The surface this binder covers, on an SCP2 domain-containing protein from Clostridiaceae, is built from several helices and the loops beside them. It combines a patch rich in methionine and other nonpolar residues with a polar, partly acidic stretch near the start of the chain. The binder is a nanobody, which reaches it through the loops CDR1, CDR2 and CDR3.

Target: MSDRKTYASGKKFWQVITTMVDFLNADQEENGYIPEDLELKVGYRMDDIGFHHTIVIENGYMKAKEGILEDADVIVKISSQTFHDMNTGKLNPMEALTASLFDFEKGDIGQILLAGNMPTMAYYRRACEKHGIQ

Starting nanobody: QVQLVESGGGLVQPRGSLRLSCAASGFPFDSFNMSWYRQAPGKEREMVSTIHWFFGITNYSDSVKGRFTISRDNAKNTVYLHMNSLKPEDTAVYYCNAPGPRNAPWGQGTQVTVSS

A model of the two together, with the target as the first chain:
Amino acid sequence: MSDRKTYASGKKFWQVITTMVDFLNADQEENGYIPEDLELKVGYRMDDIGFHHTIVIENGYMKAKEGILEDADVIVKISSQTFHDMNTGKLNPMEALTASLFDFEKGDIGQILLAGNMPTMAYYRRACEKHGIQ
Amino acid sequence: QVQLVESGGGLVQPRGSLRLSCAASGFPFDSFNMSWYRQAPGKEREMVSTIHWFFGITNYSDSVKGRFTISRDNAKNTVYLHMNSLKPEDTAVYYCNAPGPRNAPWGQGTQVTVSS
Repeated sequence: MSDRKTYASGKKFWQVITTMVDFLNADQEENGYIPEDLELKVGYRMDDIGFHHTIVIENGYMKAKEGILEDADVIVKISSQTFHDMNTGKLNPMEALTASLFDFEKGDIGQILLAGNMPTMAYYRRACEKHGIQ
Repeated sequence: QVQLVESGGGLVQPRGSLRLSCAASGFPFDSFNMSWYRQAPGKEREMVSTIHWFFGITNYSDSVKGRFTISRDNAKNTVYLHMNSLKPEDTAVYYCNAPGPRNAPWGQGTQVTVSS
């Protein structure tokens, strides 16, 4: 009960992330939430599930790629459980940062903050719903 | 349809306080930064304060730092500007906005007038 794990493997996590990206991109043509001049590559190292990926933002669209790209601007070390809890409202992101539940292997929070608005939390929650993830 | 409705303005004496509200609808509010801007007669609209959607980090222009506080309530889709120690130079129409959405319109704004 107190040992609940949302992701047992990188496979399920990857399904959620690619679905999230698909939802965001599908809405980009109508809403334009991703600025067309934004270029940013954010790597995520998730040792708890042995899975790493990079979110690439360019030309007004988002892509998810397996692994950490050599030219990533930012690399975040974060468990899949911390990632999930922050993006579903179960964990306050500033408290998580202050408690060192994630940290930056490359870059800093300022680079992410300068990326502006992207409603990734809303799309992440929709993707979780589609895949039966609480 | 994105809608932003500002309220809470009025006439106030110097060193007084006001709380402005901005009711937002038509977009995923809890996933967007929210900002307050103001425009005095004959001047360009200027940023006053911003609050980050995820981390809650706030920023303020130098002219209001220490006197104004931005906050948000995601359950009510509302952003606030708490203004203390008001000065005549704070007189302006105040607007909220969500920087980033391609077609986020400006609301009608709310007038704040600080008498001298």

Numbering runs sequentially along each chain and follows no antibody scheme. All structures here are models, and the effects on binding are estimates that no experiment has tested. Each mutant is made from, and compared with, the best design so far, called the incumbent.

The first mutant, F32Y+N33L, alters CDR1, where Phe32 rests against target Tyr33, Asn117 and Pro119, and Asn33 lies against Asn117 and hydrogen-bonds to it through its own backbone. Predicted binding is greatly reduced, and the model cannot place the mutant reliably. Leucine may suit this polar neighbor poorly, but the pair does not separate the two swaps.

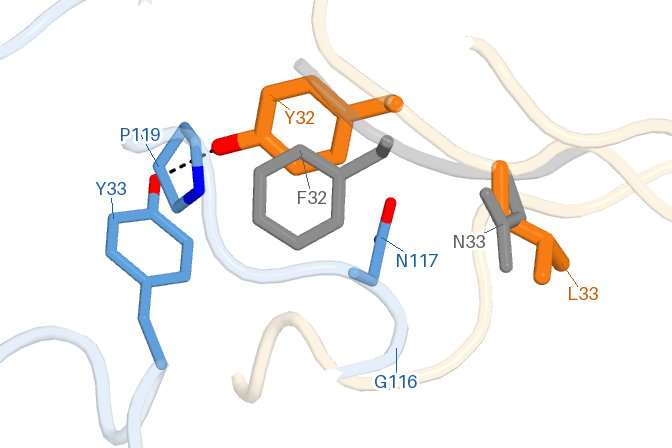
F32Y+N33L near target Tyr33, Asn117 and Pro119, with old side chains gray, new ones orange and target residues blue. In every panel, a dashed line is a polar contact in that particular model; some don't hold up in repeat predictions, and the text doesn't count them.

F55I changes a CDR2 phenylalanine nestled among target Pro93, Met94, Phe102, Ile109 and Leu113. This mutant is a poorer predicted binder, with an uncertain position on the target. Isoleucine is also hydrophobic, but its shorter, branched side chain probably cannot fill the space as a flat ring does.

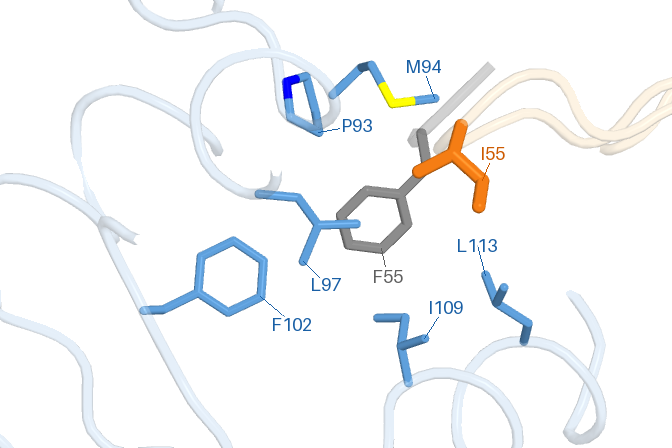
F55I among target Pro93, Met94, Phe102, Ile109 and Leu113.

Next door, F54G removes a ring that contacts target Met86, Asn87, Pro93 and Met121. Predicted binding is essentially unchanged, and the starting design stays the incumbent. Glycine only grazes target residues 92 to 94, but binder Asp30 now reaches Met121 and Trp53 reaches Pro93, which may make up for the missing ring.

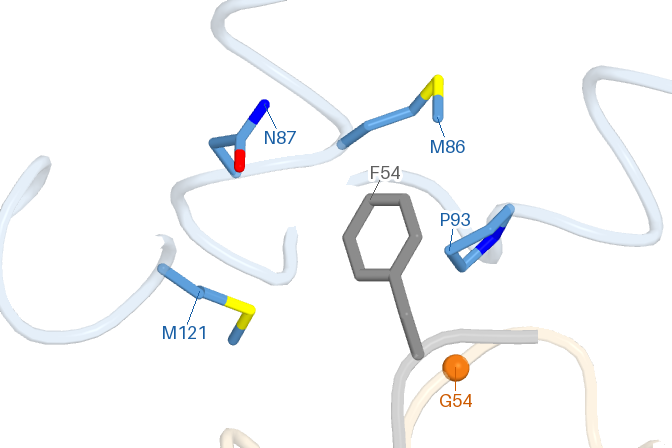
F54G beside target Met86, Asn87, Pro93 and Met121.

F55Y adds a hydroxyl to the binder ring that sits between target Pro93, Met94, Phe102, Ile109 and Leu113. The mutant is less likely to bind, by the model, and has no dependable placement. A hydroxyl needs both room and a hydrogen-bond partner, and this nonpolar patch may offer neither.

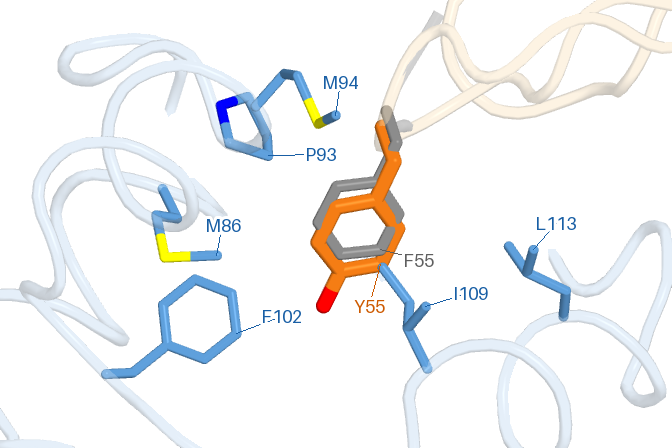
F55Y with target Met86, Pro93, Met94, Phe102, Ile109 and Leu113.

N33D puts a charge on the CDR1 residue that touches and hydrogen-bonds to target Asn117. Predicted binding stays about level, so the swap is not kept. Both contacts survive, plausibly because aspartate has nearly the shape of asparagine and the bond uses the binder's backbone.

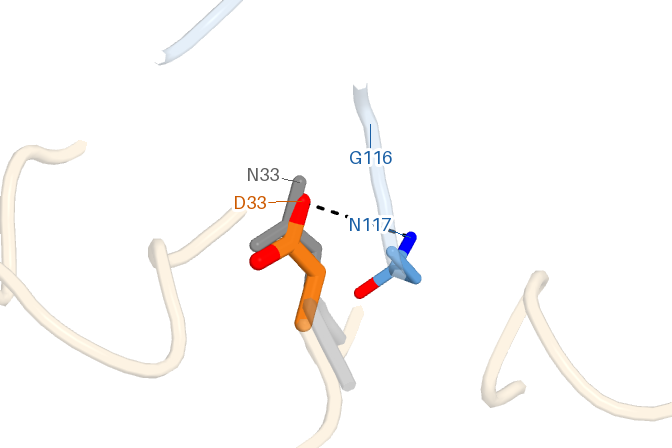
N33D next to target Gly116 and Asn117.

In W53Y+P101W, the outgoing residues are Trp53 of CDR2, which leans on target Met121, and Pro101 of CDR3, which only brushes target Tyr33. The mutant is expected to be a stronger binder and becomes the incumbent. Tyr53 keeps the Met121 contact and adds Gly116, while Trp101 lies against target Tyr33 and hydrogen-bonds to the backbone of target Asn31. A large ring at a little-used position is an attractive explanation, though either swap could be responsible.

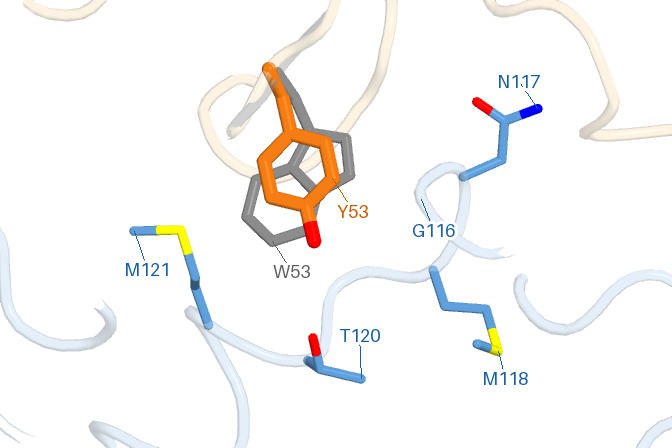
W53Y near target Gly116, Asn117, Met118, Thr120 and Met121.

P28H+F55T replaces the CDR1 proline, now touching target Tyr33 and Ala122, along with Phe55 in its nonpolar patch. The result is a much poorer predicted binder that the model cannot dock with confidence. Small, polar threonine seems a bad match for the patch, although the histidine may contribute too.

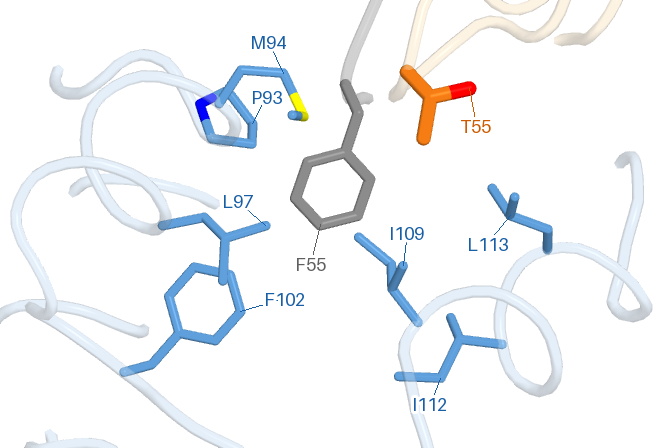
F55T among target Pro93, Met94, Phe102, Ile109 and Leu113.

P28W+Y53L exchanges the same proline, beside target Tyr33 and Ala122, and the binder tyrosine that meets Gly116 and Met121. By the model, this mutant is far less likely to bind, and its placement is unresolved. Tryptophan may crowd the proline's site, or leucine may serve position 53 poorly; the two effects cannot be told apart.

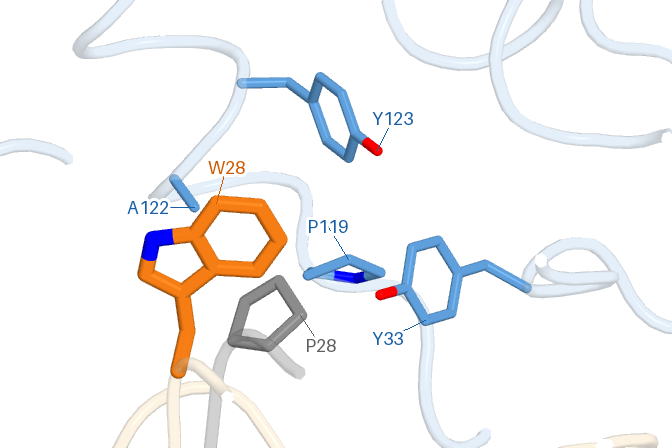
P28W beside target Tyr33, Pro119, Ala122 and Tyr123.

Y53K trades that tyrosine, with its contacts to target Gly116 and Met121, for a flexible, positively charged chain. Predicted binding is greatly improved, and the mutant takes over as incumbent. Lys53 hydrogen-bonds to the backbone of target Met118. This suggests that the target loop rewards a donor able to reach its backbone, though the contacts hardly explain so large a gain.

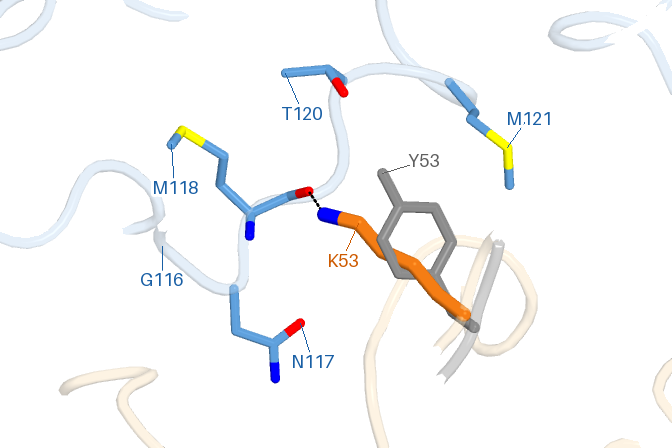
Y53K near target Gly116, Asn117, Met118, Thr120 and Met121.

F32R+F55H replaces two binder phenylalanines, one against target Tyr33, Asn117 and Pro119, the other in the patch around Phe102. The mutant is expected to be a far weaker binder, and no trustworthy complex emerges. Both swaps put polar groups where nonpolar rings sat, so either could account for the loss.

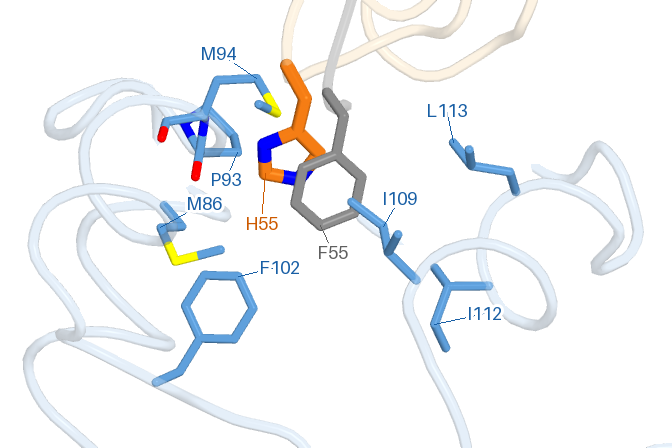
F55H, with the mutant overlaid on the earlier design's pose, among target Pro93, Met94, Phe102, Ile109 and Leu113.

F32Y+N103T changes Phe32, still against target Tyr33, Asn117 and Pro119, and Asn103 of CDR3, which hydrogen-bonds to the backbone of target Glu30 and Asn31. This is a better predicted binder, and both swaps carry forward. Tyr32 keeps its ring against target Tyr33 and Pro119 and adds a hydrogen bond to Tyr33. Thr103 touches Glu30 and bonds to Asn31.

Binder Trp101 and Arg102 also form new bonds with target Asn31, while Arg102 gives up a salt bridge to Glu36. The gain may come from either swap or from this rearrangement. Since tyrosine can be accommodated at 32, suspicion for the first mutant's loss shifts toward N33L.

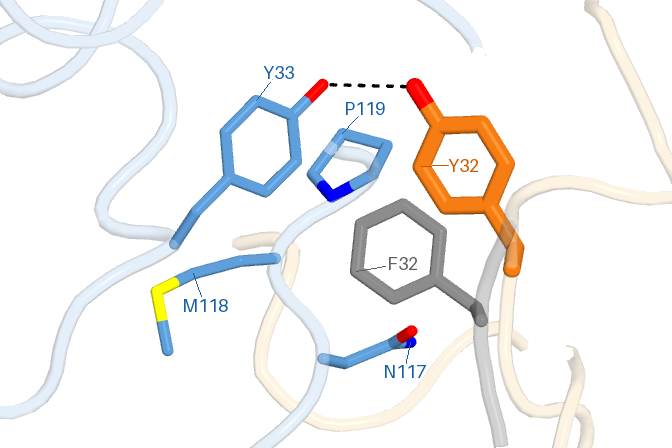
F32Y beside target Tyr33, Asn117, Met118 and Pro119.

R102Y replaces the CDR3 arginine that hydrogen-bonds to the backbone of target Glu29, lies along Asn31 and pairs with it backbone to backbone. Predicted binding is sharply reduced. Tyr102 preserves the backbone pairing and touches target Gly32, but the Glu29 bond disappears, as does the contact of binder Thr103 with Glu30. A long, positive side chain probably suits this acidic helix end better than a neutral ring.

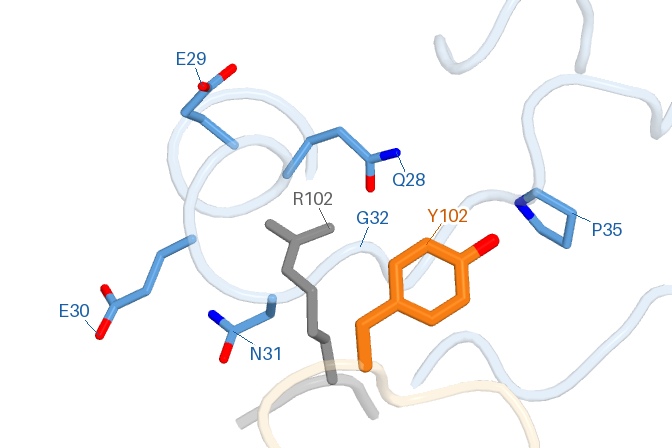
R102Y near target Gln28, Glu29, Glu30, Asn31 and Gly32.

K53Y restores tyrosine in place of the lysine bonded to the backbone of target Met118. The mutant is more likely to bind, by the model, and becomes the incumbent. Tyr53 now hydrogen-bonds to the backbone of Met118 and to both the backbone and side chain of Thr120, with its ring against Pro119 and Met121. Nearby, binder Asn33 changes how it bonds to Asn117, and Pro99 settles against that residue.

This reverses the earlier order of lysine and tyrosine. The intervening F32Y+N103T may let the tyrosine reach backbone groups it previously missed, although variability in the modeling could also play a part.

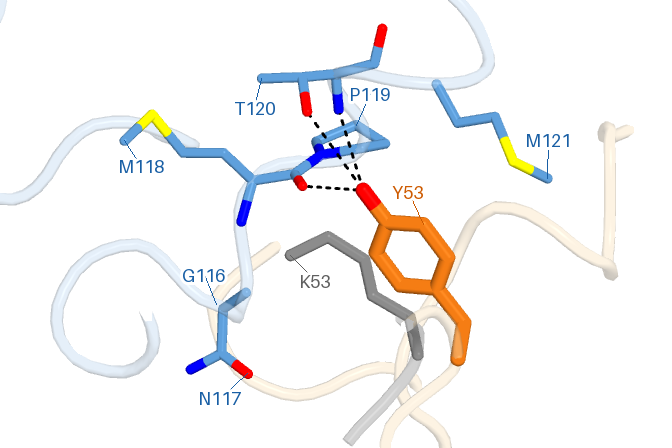
K53Y alongside target Gly116, Asn117, Met118, Pro119, Thr120 and Met121.

Y32N+G100E removes the binder ring that contacts target Tyr33 and Pro119 and gives a side chain to a CDR3 glycine that skims target residues 31 to 33 and Asn117. It yields a far poorer predicted binder. Asn32 hydrogen-bonds to target Tyr33 and Asn117, and Glu100 touches Asn117, but the ring's packing is gone. Other contacts shift, with binder Asn33 losing a bond to the Gly116 backbone and Tyr53 leaving Pro119. Lost aromatic packing, crowding by glutamate, or both may be the cause.

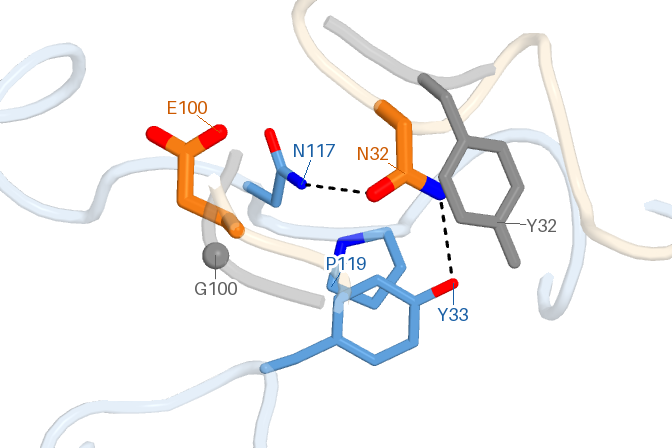
Y32N+G100E near target Tyr33, Asn117 and Pro119.

Y53D substitutes a short acid for the tyrosine that bonds to target Met118 and Thr120 and covers Pro119 and Met121. Predicted binding is drastically reduced, and the model finds no convincing arrangement. Aspartate lacks the reach of tyrosine or lysine and cannot donate a side-chain hydrogen bond to backbone carbonyls, which may explain the drop.

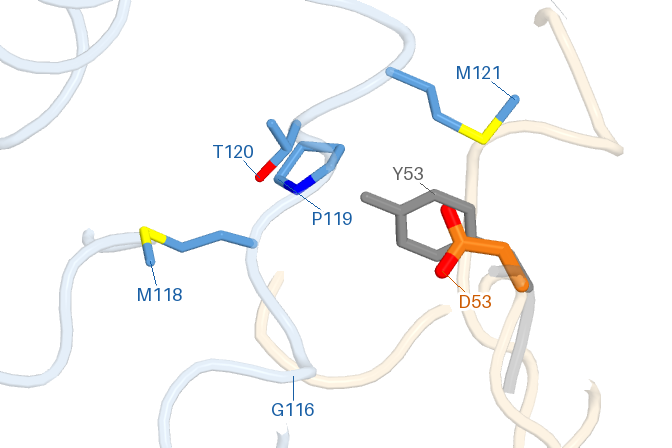
Y53D with target Gly116, Met118, Pro119, Thr120 and Met121.

The best design overall is the incumbent produced by K53Y. It differs from the start by F32Y+W53Y+P101W+N103T, is expected to be a much stronger binder, and has a confidently modeled interface.

Final nanobody: QVQLVESGGGLVQPRGSLRLSCAASGFPFDSYNMSWYRQAPGKEREMVSTIHYFFGITNYSDSVKGRFTISRDNAKNTVYLHMNSLKPEDTAVYYCNAPGWRTAPWGQGTQVTVSS

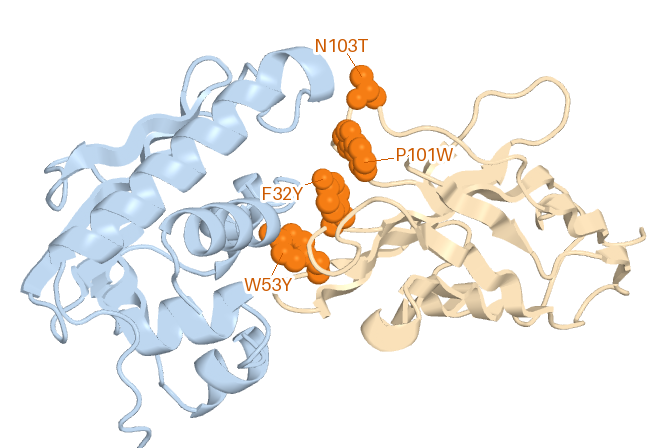
The whole final complex, with the target pale blue, the binder pale orange and side chains that differ from the start as orange spheres.

For this target, the predictions favor phenylalanine at binder position 55, in the nonpolar patch formed by Pro93, Met94, Phe102 and Ile109. They favor a long hydrogen-bond donor at 53 that reaches the Met118 backbone, with tyrosine preferred in the final setting. An aromatic ring at 32, against target Tyr33 and Pro119, appears useful, as does a small polar residue at 33 facing Asn117. In CDR3, they favor Arg102 at the acidic helix end, flanked by Trp101 and Thr103 bonding to target Asn31, though those two were never introduced alone. Binder Asp30 retains a salt bridge to Arg125 but is untested, and Phe54 appears dispensable in the starting design despite its contacts.

The predictions argue against isoleucine or tyrosine at 55, aspartate at 53 and tyrosine at 102. Evidence from paired swaps also counsels caution with large residues at 28, leucine at 33 or 53, glutamate at 100, and threonine or histidine at 55, as well as with removing the ring at 32.